Substitutions in a minibinder against a bacterial DUF2911 protein

Our target is a bacterial DUF2911 domain-containing protein.

Target sequence: MSKSTWILALAVTLLAADVPRADAKVAAPPARGDDSKRKSKNGKADGTVGGVRVLVQYGRPEVRGRKVFGELVSWGKLWRAGANEATTVTFYRDAKVEGRKIKAGSYALFAVPGKKKWVFVFNKQPKQWGAYKHDKGKDALRVTVKPKASKHTEALTFDVGKKKVTLRWAKVSVGFRVSR

Starting binder sequence: NRLDRIGFLEPDEIESFIAWLRENEGDSDEGRQAARDLLAQMRQRAARDPRFLSAEAVRQLRAFL

This is the structural model for those sequences.
Amino acid sequence: MSKSTWILALAVTLLAADVPRADAKVAAPPARGDDSKRKSKNGKADGTVGGVRVLVQYGRPEVRGRKVFGELVSWGKLWRAGANEATTVTFYRDAKVEGRKIKAGSYALFAVPGKKKWVFVFNKQPKQWGAYKHDKGKDALRVTVKPKASKHTEALTFDVGKKKVTLRWAKVSVGFRVSR
Amino acid sequence: NRLDRIGFLEPDEIESFIAWLRENEGDSDEGRQAARDLLAQMRQRAARDPRFLSAEAVRQLRAFL
């Protein structure tokens, strides 16, 4: 190889070694399966909430004229907050959820719906289907929040807002506050 | 029953779950037990909606076992 080829290869290697990597401290969340044949399509919400970048990846079930909370989704029971693979929430730095600390990383997000209160459950095993393999011993955090009535939302939707991550589906809106 | 925590919303979720089991549980005792439990739940659900017990899903589960 020519001297120029060696010098160029060395320069490229040094530049690559010096480039900061955005995800050097946080592993990528689990990939979701192909949704081309799914009725409940994959969804993604990516934004900055409370000064923390958060990525939510989830399945988007539709109401389809059915009764959701109290029928399709039982009151008081753990629910995958989505469809198909577990909903995942990735915090790209250490954060607080409802004022409680959580480490940077990916979590499975579950919910326990209630008429007056909901519990959001952040679990350290993000790679699972629904809540099938939920291990309570791997729950990193549980936070209690109050739901609000909302206008009808046909497809389950997560929004990453300025202060809250919010889930909307059917006539319910419920979320958790995120801060640094 | 672990499968009660899944709460399948649509029949296509059955095939999606089987694909997940194959990829993530492989050839294991845990995976085979999940497949047997799933077949039992599919028969229960099919009483109300036959689409929960498709011939293709049954073939995929039997090949997994």

All the structures and outcomes here are predictions from a model, and none has been checked by experiment.

We begin with I6A. In the binder's first helix, I6 rests against the target's W129 and Y132. The mutant scores level with the parent, the starting design, which we keep. Alanine gives up both ring contacts and makes a backbone hydrogen bond to the target's R80, while the binder's D12 and S16 lose touch with the target's R38. A large side chain seems dispensable here.

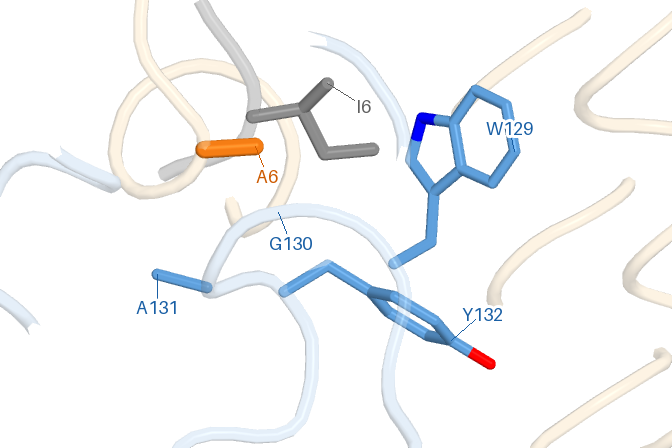
I6A near the target's W129 and Y132, with the old side chain in gray, the new one in orange and target residues in blue. The close-ups each come from a single predicted structure, whose polar contacts are dashed; the text goes by what most predictions agree on, which may be fewer bonds.

Now take W20K, in the second helix, where the tryptophan lies against the target's Q128 and W129. This mutant scores far below the parent, and the model cannot place it reliably on the target. Lysine probably lacks the broad nonpolar surface this spot calls for, and it brings a positive charge near the target's K127 and K133.

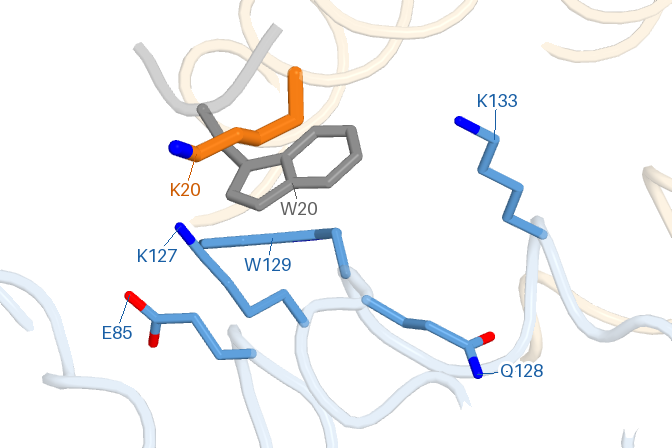
W20K with the target's K127, Q128, W129 and K133.

Next come E13S and A34W together. The binder's E13 forms a salt bridge with the target's R80, hydrogen-bonds to the backbone of N84 and touches W129; A34, in the third helix, sits against the target's Y132. The pair is inferior by the score, and its position on the target is uncertain. Serine may be too short to replace the glutamate, or tryptophan too large for an alanine's space.

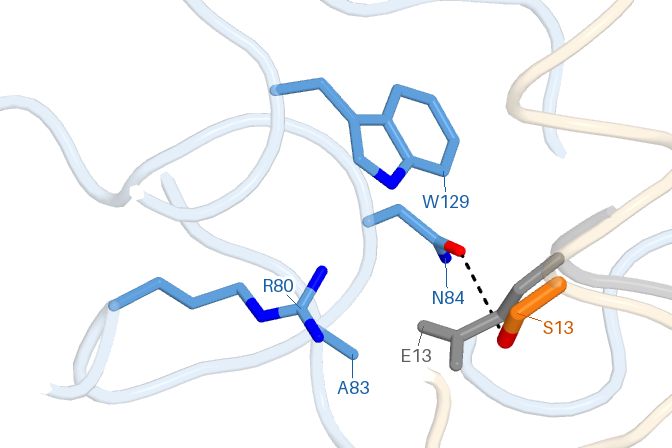
E13S with the target's R80, N84 and W129.

E10L and E25R replace two loop glutamates. E10 touches the target's K39 and pairs with R64 and R66, while E25 pairs with the target's K133. The mutant scores below the parent, with no dependable model of the complex. Removing one negative charge and reversing another plausibly suits this basic surface poorly, though we cannot divide the blame.

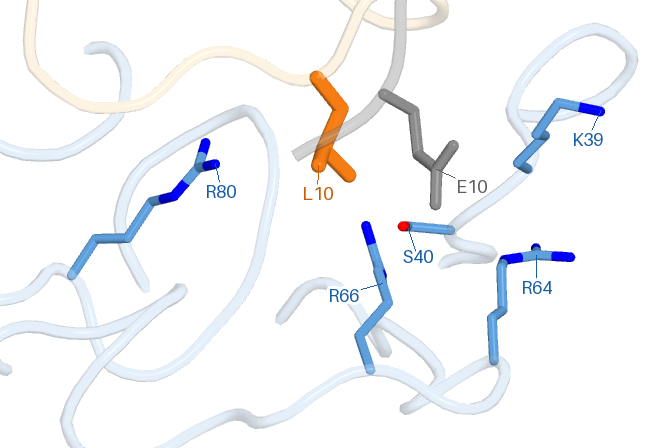
E10L, overlaid on the earlier design's pose, with the target's K39, R64 and R66.

Consider G7D with W20M. The loop residue G7 hydrogen-bonds through its backbone to the target's R80, and W20 covers the target's Q128 and W129. By the score, this mutant is inferior. The aspartate only grazes the target's L72, K77, L78 and W79, without the bond to R80. Methionine touches W129 and Y132 but leaves Q128, and the binder's N24 loses its hydrogen bond to the target's K127. The loop may need glycine's flexibility, or position 20 may need a ring.

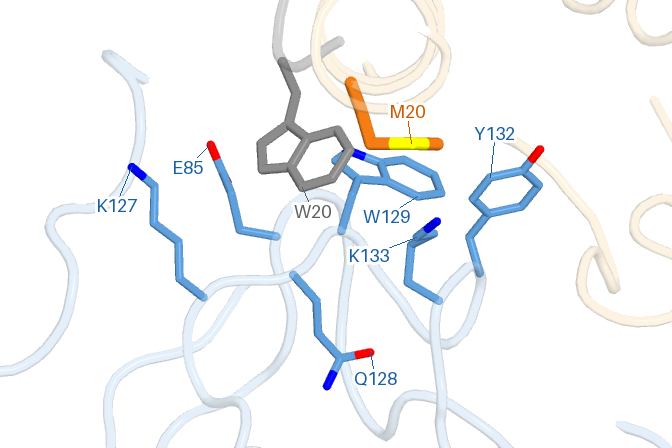
W20M with the target's Q128, W129 and Y132.

S16K changes a second-helix serine that hydrogen-bonds to the target's R38. On its own, it puts the mutant far below the parent. No trustworthy bound arrangement emerges, but a long, positive side chain beside an arginine could well cause both crowding and repulsion.

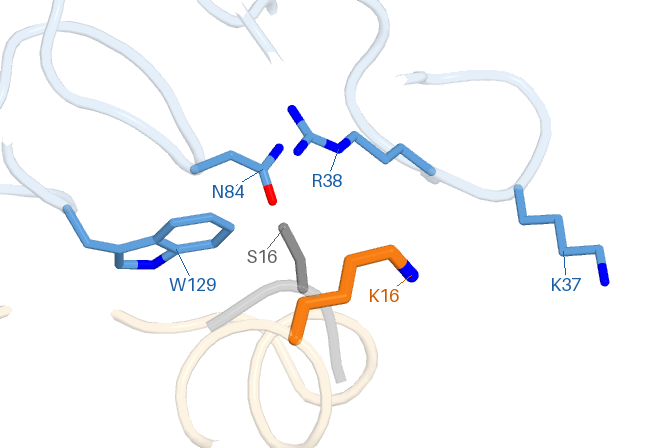
S16K with the target's K37, R38, N84 and W129.

Staying in that helix, we have D12S and F17L. D12 lies against the target's R38 and K39 and hydrogen-bonds to the K39 backbone; F17 meets the target's W129 and Y132. The mutant is far inferior by the score, and the model is unsure where it sits. It has lost both an acid beside basic residues and a ring among rings, and either could matter.

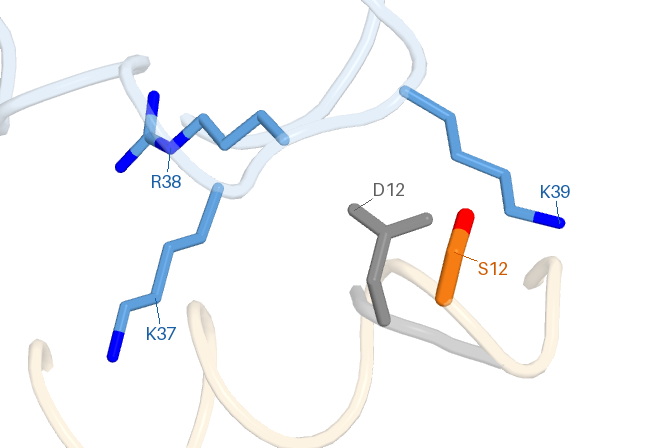
D12S with the target's K37, R38 and K39.

E15A is also in the second helix, at a glutamate with no lasting contact with the target. This mutant scores above the parent and takes its place. Alanine makes no regular contact either, so the interface does not explain the gain. Its preference for helices may steady the segment carrying the binder's E13, S16 and F17.

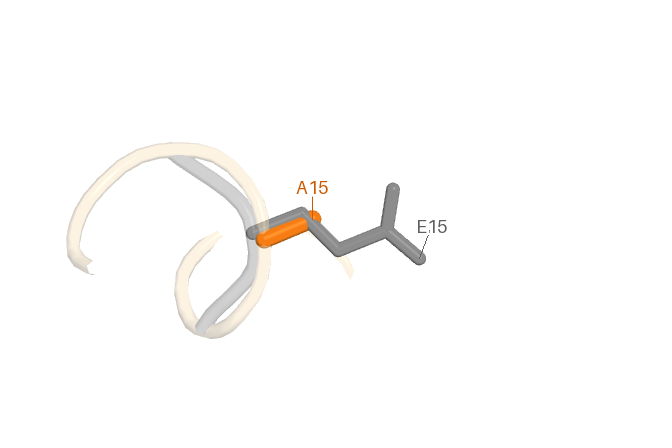
E15A, with no target residue close enough to draw.

On that background we make W20F and D27G. W20 touches the target's Q128 and W129, whereas D27 lies in a loop clear of the interface. The mutant is superior by the score, and both substitutions go forward. Phenylalanine keeps the old contacts and adds the target's K127, while glycine stays out of contact. Taken with lysine and methionine, this suggests that position 20 favors an aromatic ring, although the gain could come from a more relaxed loop at G27.

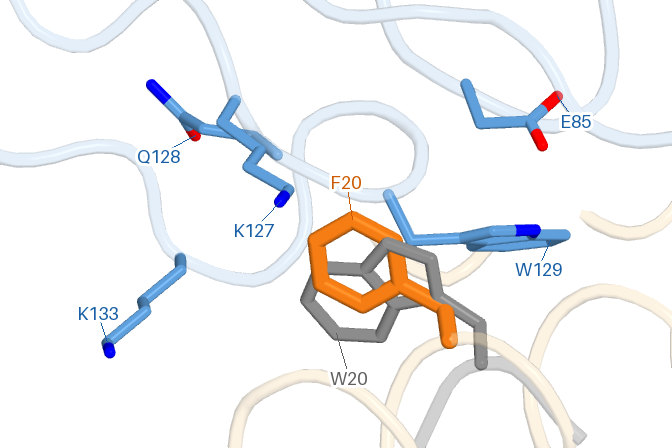
W20F with the target's K127, Q128 and W129.

Now for L9E and E13R. In its loop, L9 touches the target's P61 and L72 and makes a backbone hydrogen bond to R66. E13 bridges to the target's R80 and also engages N84 and W129. The score falls far below the parent's, and the placement becomes unreliable. Arginine would face another arginine, and glutamate would put a charge in a nonpolar contact. Both mutants lacking E13 fare poorly, but each carries a second substitution.

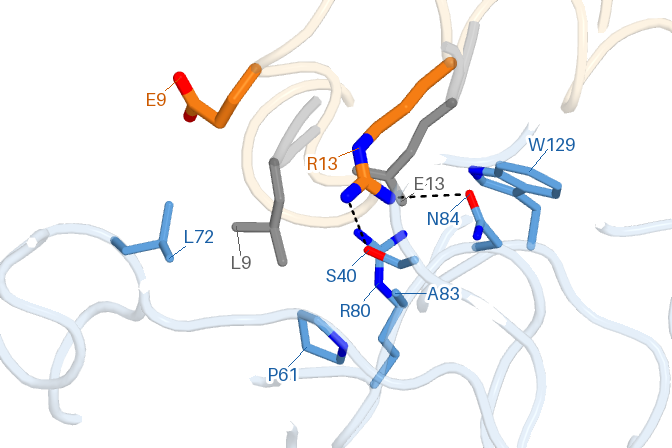
E13R and L9E with the target's P61, L72, R80, N84 and W129.

R2D and D4N alter the first helix, where R2 leans on the target's Y132 and D4 just brushes K77. Together they score far below the parent. The aspartate loses Y132, while the asparagine settles against K77. The binder's R5 shifts from the target's L78 toward Y132, F8 picks up the target's L72, and G7 loses its bond to R80. The helix appears to sit differently, though these mixed changes do not clearly explain so large a drop.

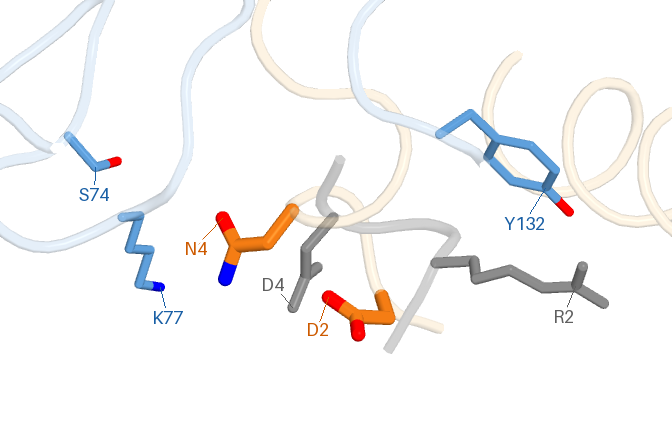
D4N and R2D with the target's S74, K77 and Y132.

We return to position 6 with I6L, paired with E30D. In the present parent, I6 touches the target's Y132, and E30, in the third helix, has no consistent partner. This mutant scores above the parent, so we adopt both substitutions. Leucine keeps Y132, and the shorter aspartate forms a salt bridge with the target's K133. The binder's R5 rearranges its hydrogen bonds and trades the target's L78 for Y132, while F8 gains the target's L72. The new charge pair is an appealing explanation, but leucine's share cannot be separated out.

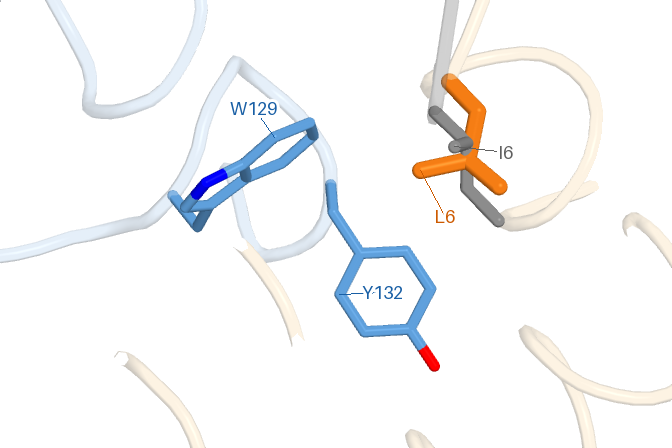
I6L with the target's W129 and Y132.

Q41Y and V58I fall in the third and fourth helices, and neither original residue engages the target. The result is superior by the score and becomes the parent. The new residues also stay off the target. Elsewhere, the binder's S16 gains a hydrogen bond to the target's R38 and a contact with W129, while N24 leaves the target's K127. Any benefit is presumably indirect, perhaps through the packing of the binder's own helices.

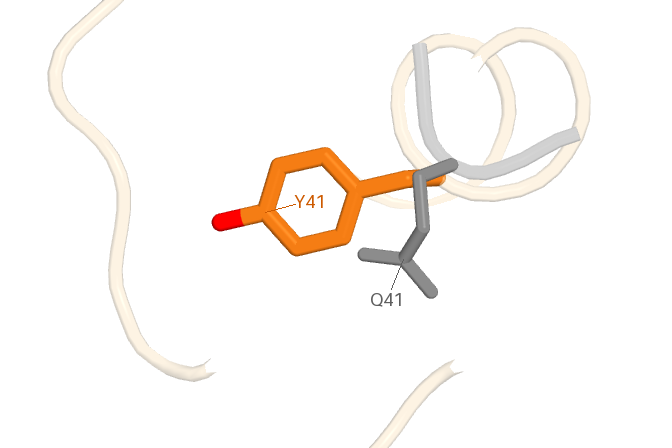
Q41Y, with no target residue near enough to show.

That brings us to E10A with S16M. E10 pairs with the target's R66, and S16 now hydrogen-bonds to the target's R38, N84 and W129. The mutant scores far below the parent. Alanine loses the salt bridge, and methionine touches R38 and W129 without any of serine's hydrogen bonds. The binder's D12 and E13 also lose their bonds to the target's backbone, and L9 slips off W129. As with lysine, a long side chain at 16 may push the helix away, though losing E10 could contribute too.

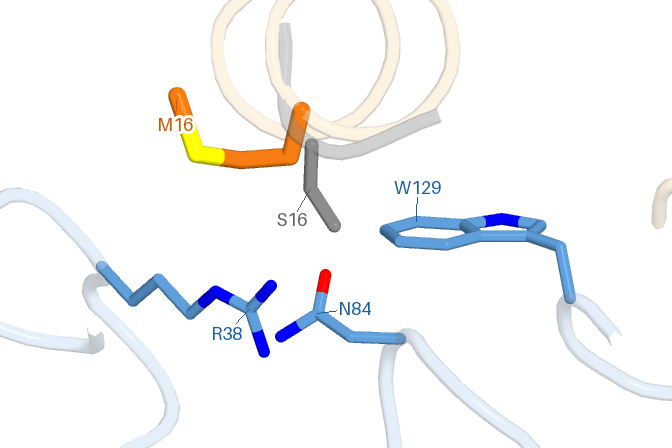
S16M with the target's R38, N84 and W129.

S28T and A63Q change a loop residue and a fourth-helix residue, both out of regular contact with the target. The score is essentially unchanged, and the parent stays. Neither replacement finds a partner, and the binder's S16 no longer rests against the target's W129. These positions seem tolerant of such modest changes.

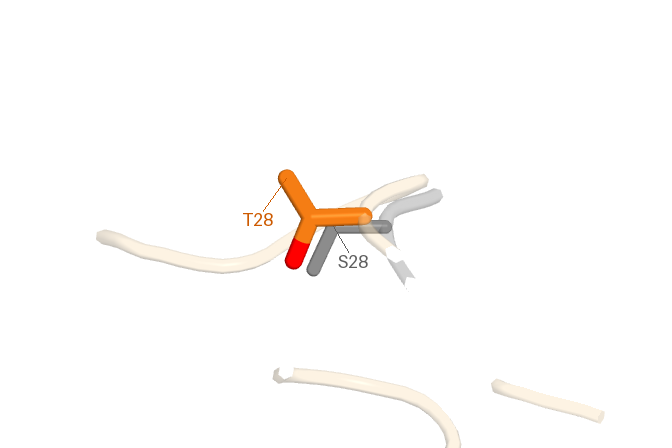
S28T, with no target residue within drawing range.

L9I swaps isomers in the loop, where the leucine now lies against the target's W129. The mutant scores on a par with the parent and is not carried forward. Isoleucine keeps that contact, although the binder's F20 loses the target's E85. Nonpolar character seems to matter more here than where the side chain branches.

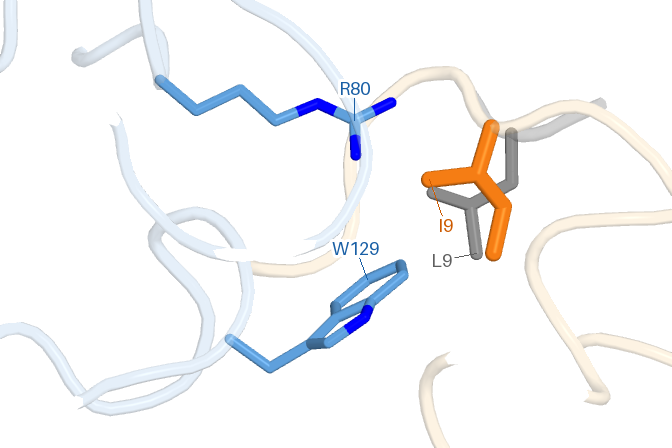
L9I with the target's R80 and W129.

F17Y adds a hydroxyl to the binder ring that meets the target's W129 and Y132. This mutant is far inferior by the score. Tyrosine retains both contacts, but the neighboring S16 loses its hydrogen bond to the target's R38. That alone hardly explains the drop; the hydroxyl may be crowded, or buried without a partner.

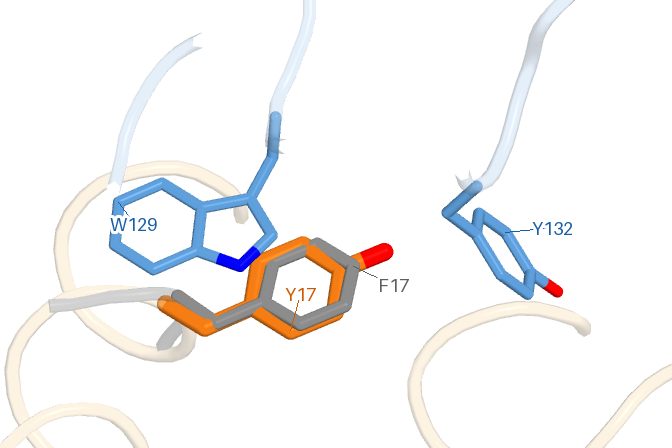
F17Y with the target's W129 and Y132.

The best design overall carries I6L, E15A, W20F, D27G, E30D, Q41Y and V58I. It scores far above the starting design, and its interface is predicted with confidence.

Final binder sequence: NRLDRLGFLEPDEIASFIAFLRENEGGSDDGRQAARDLLAYMRQRAARDPRFLSAEAIRQLRAFL

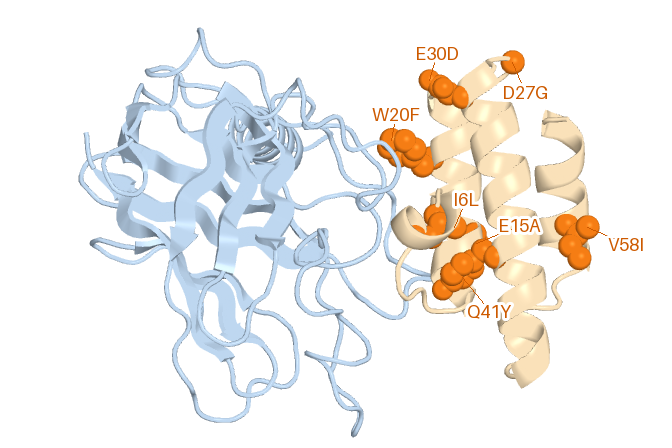
The final complex, with the target in pale blue, the binder in pale orange and the side chains that differ from the start as orange spheres.

So what does this target want? The predictions favor nonpolar cover for its W129 and Y132, supplied by the binder's L6, L9, F17, F20 and A34. Position 17 does best as phenylalanine, position 20 with an aromatic ring, and position 9 takes leucine or isoleucine.

Around that patch, they favor acids facing the target's basic residues: E10 at R66, D12 beside R38 and K39, E13 at R80, and E25 and D30 at K133. The evidence for these comes from contacts and paired substitutions, so their individual worth is uncertain. Position 16 is best kept small and able to hydrogen-bond, as serine is.

The predictions argue against lysine at 16 or 20, tyrosine at 17, and probably any long side chain at 16 or loss of the interface acids. They also favor attention to the binder away from the interface, where alanine at 15, and tyrosine at 41 together with isoleucine at 58, help without directly engaging the target.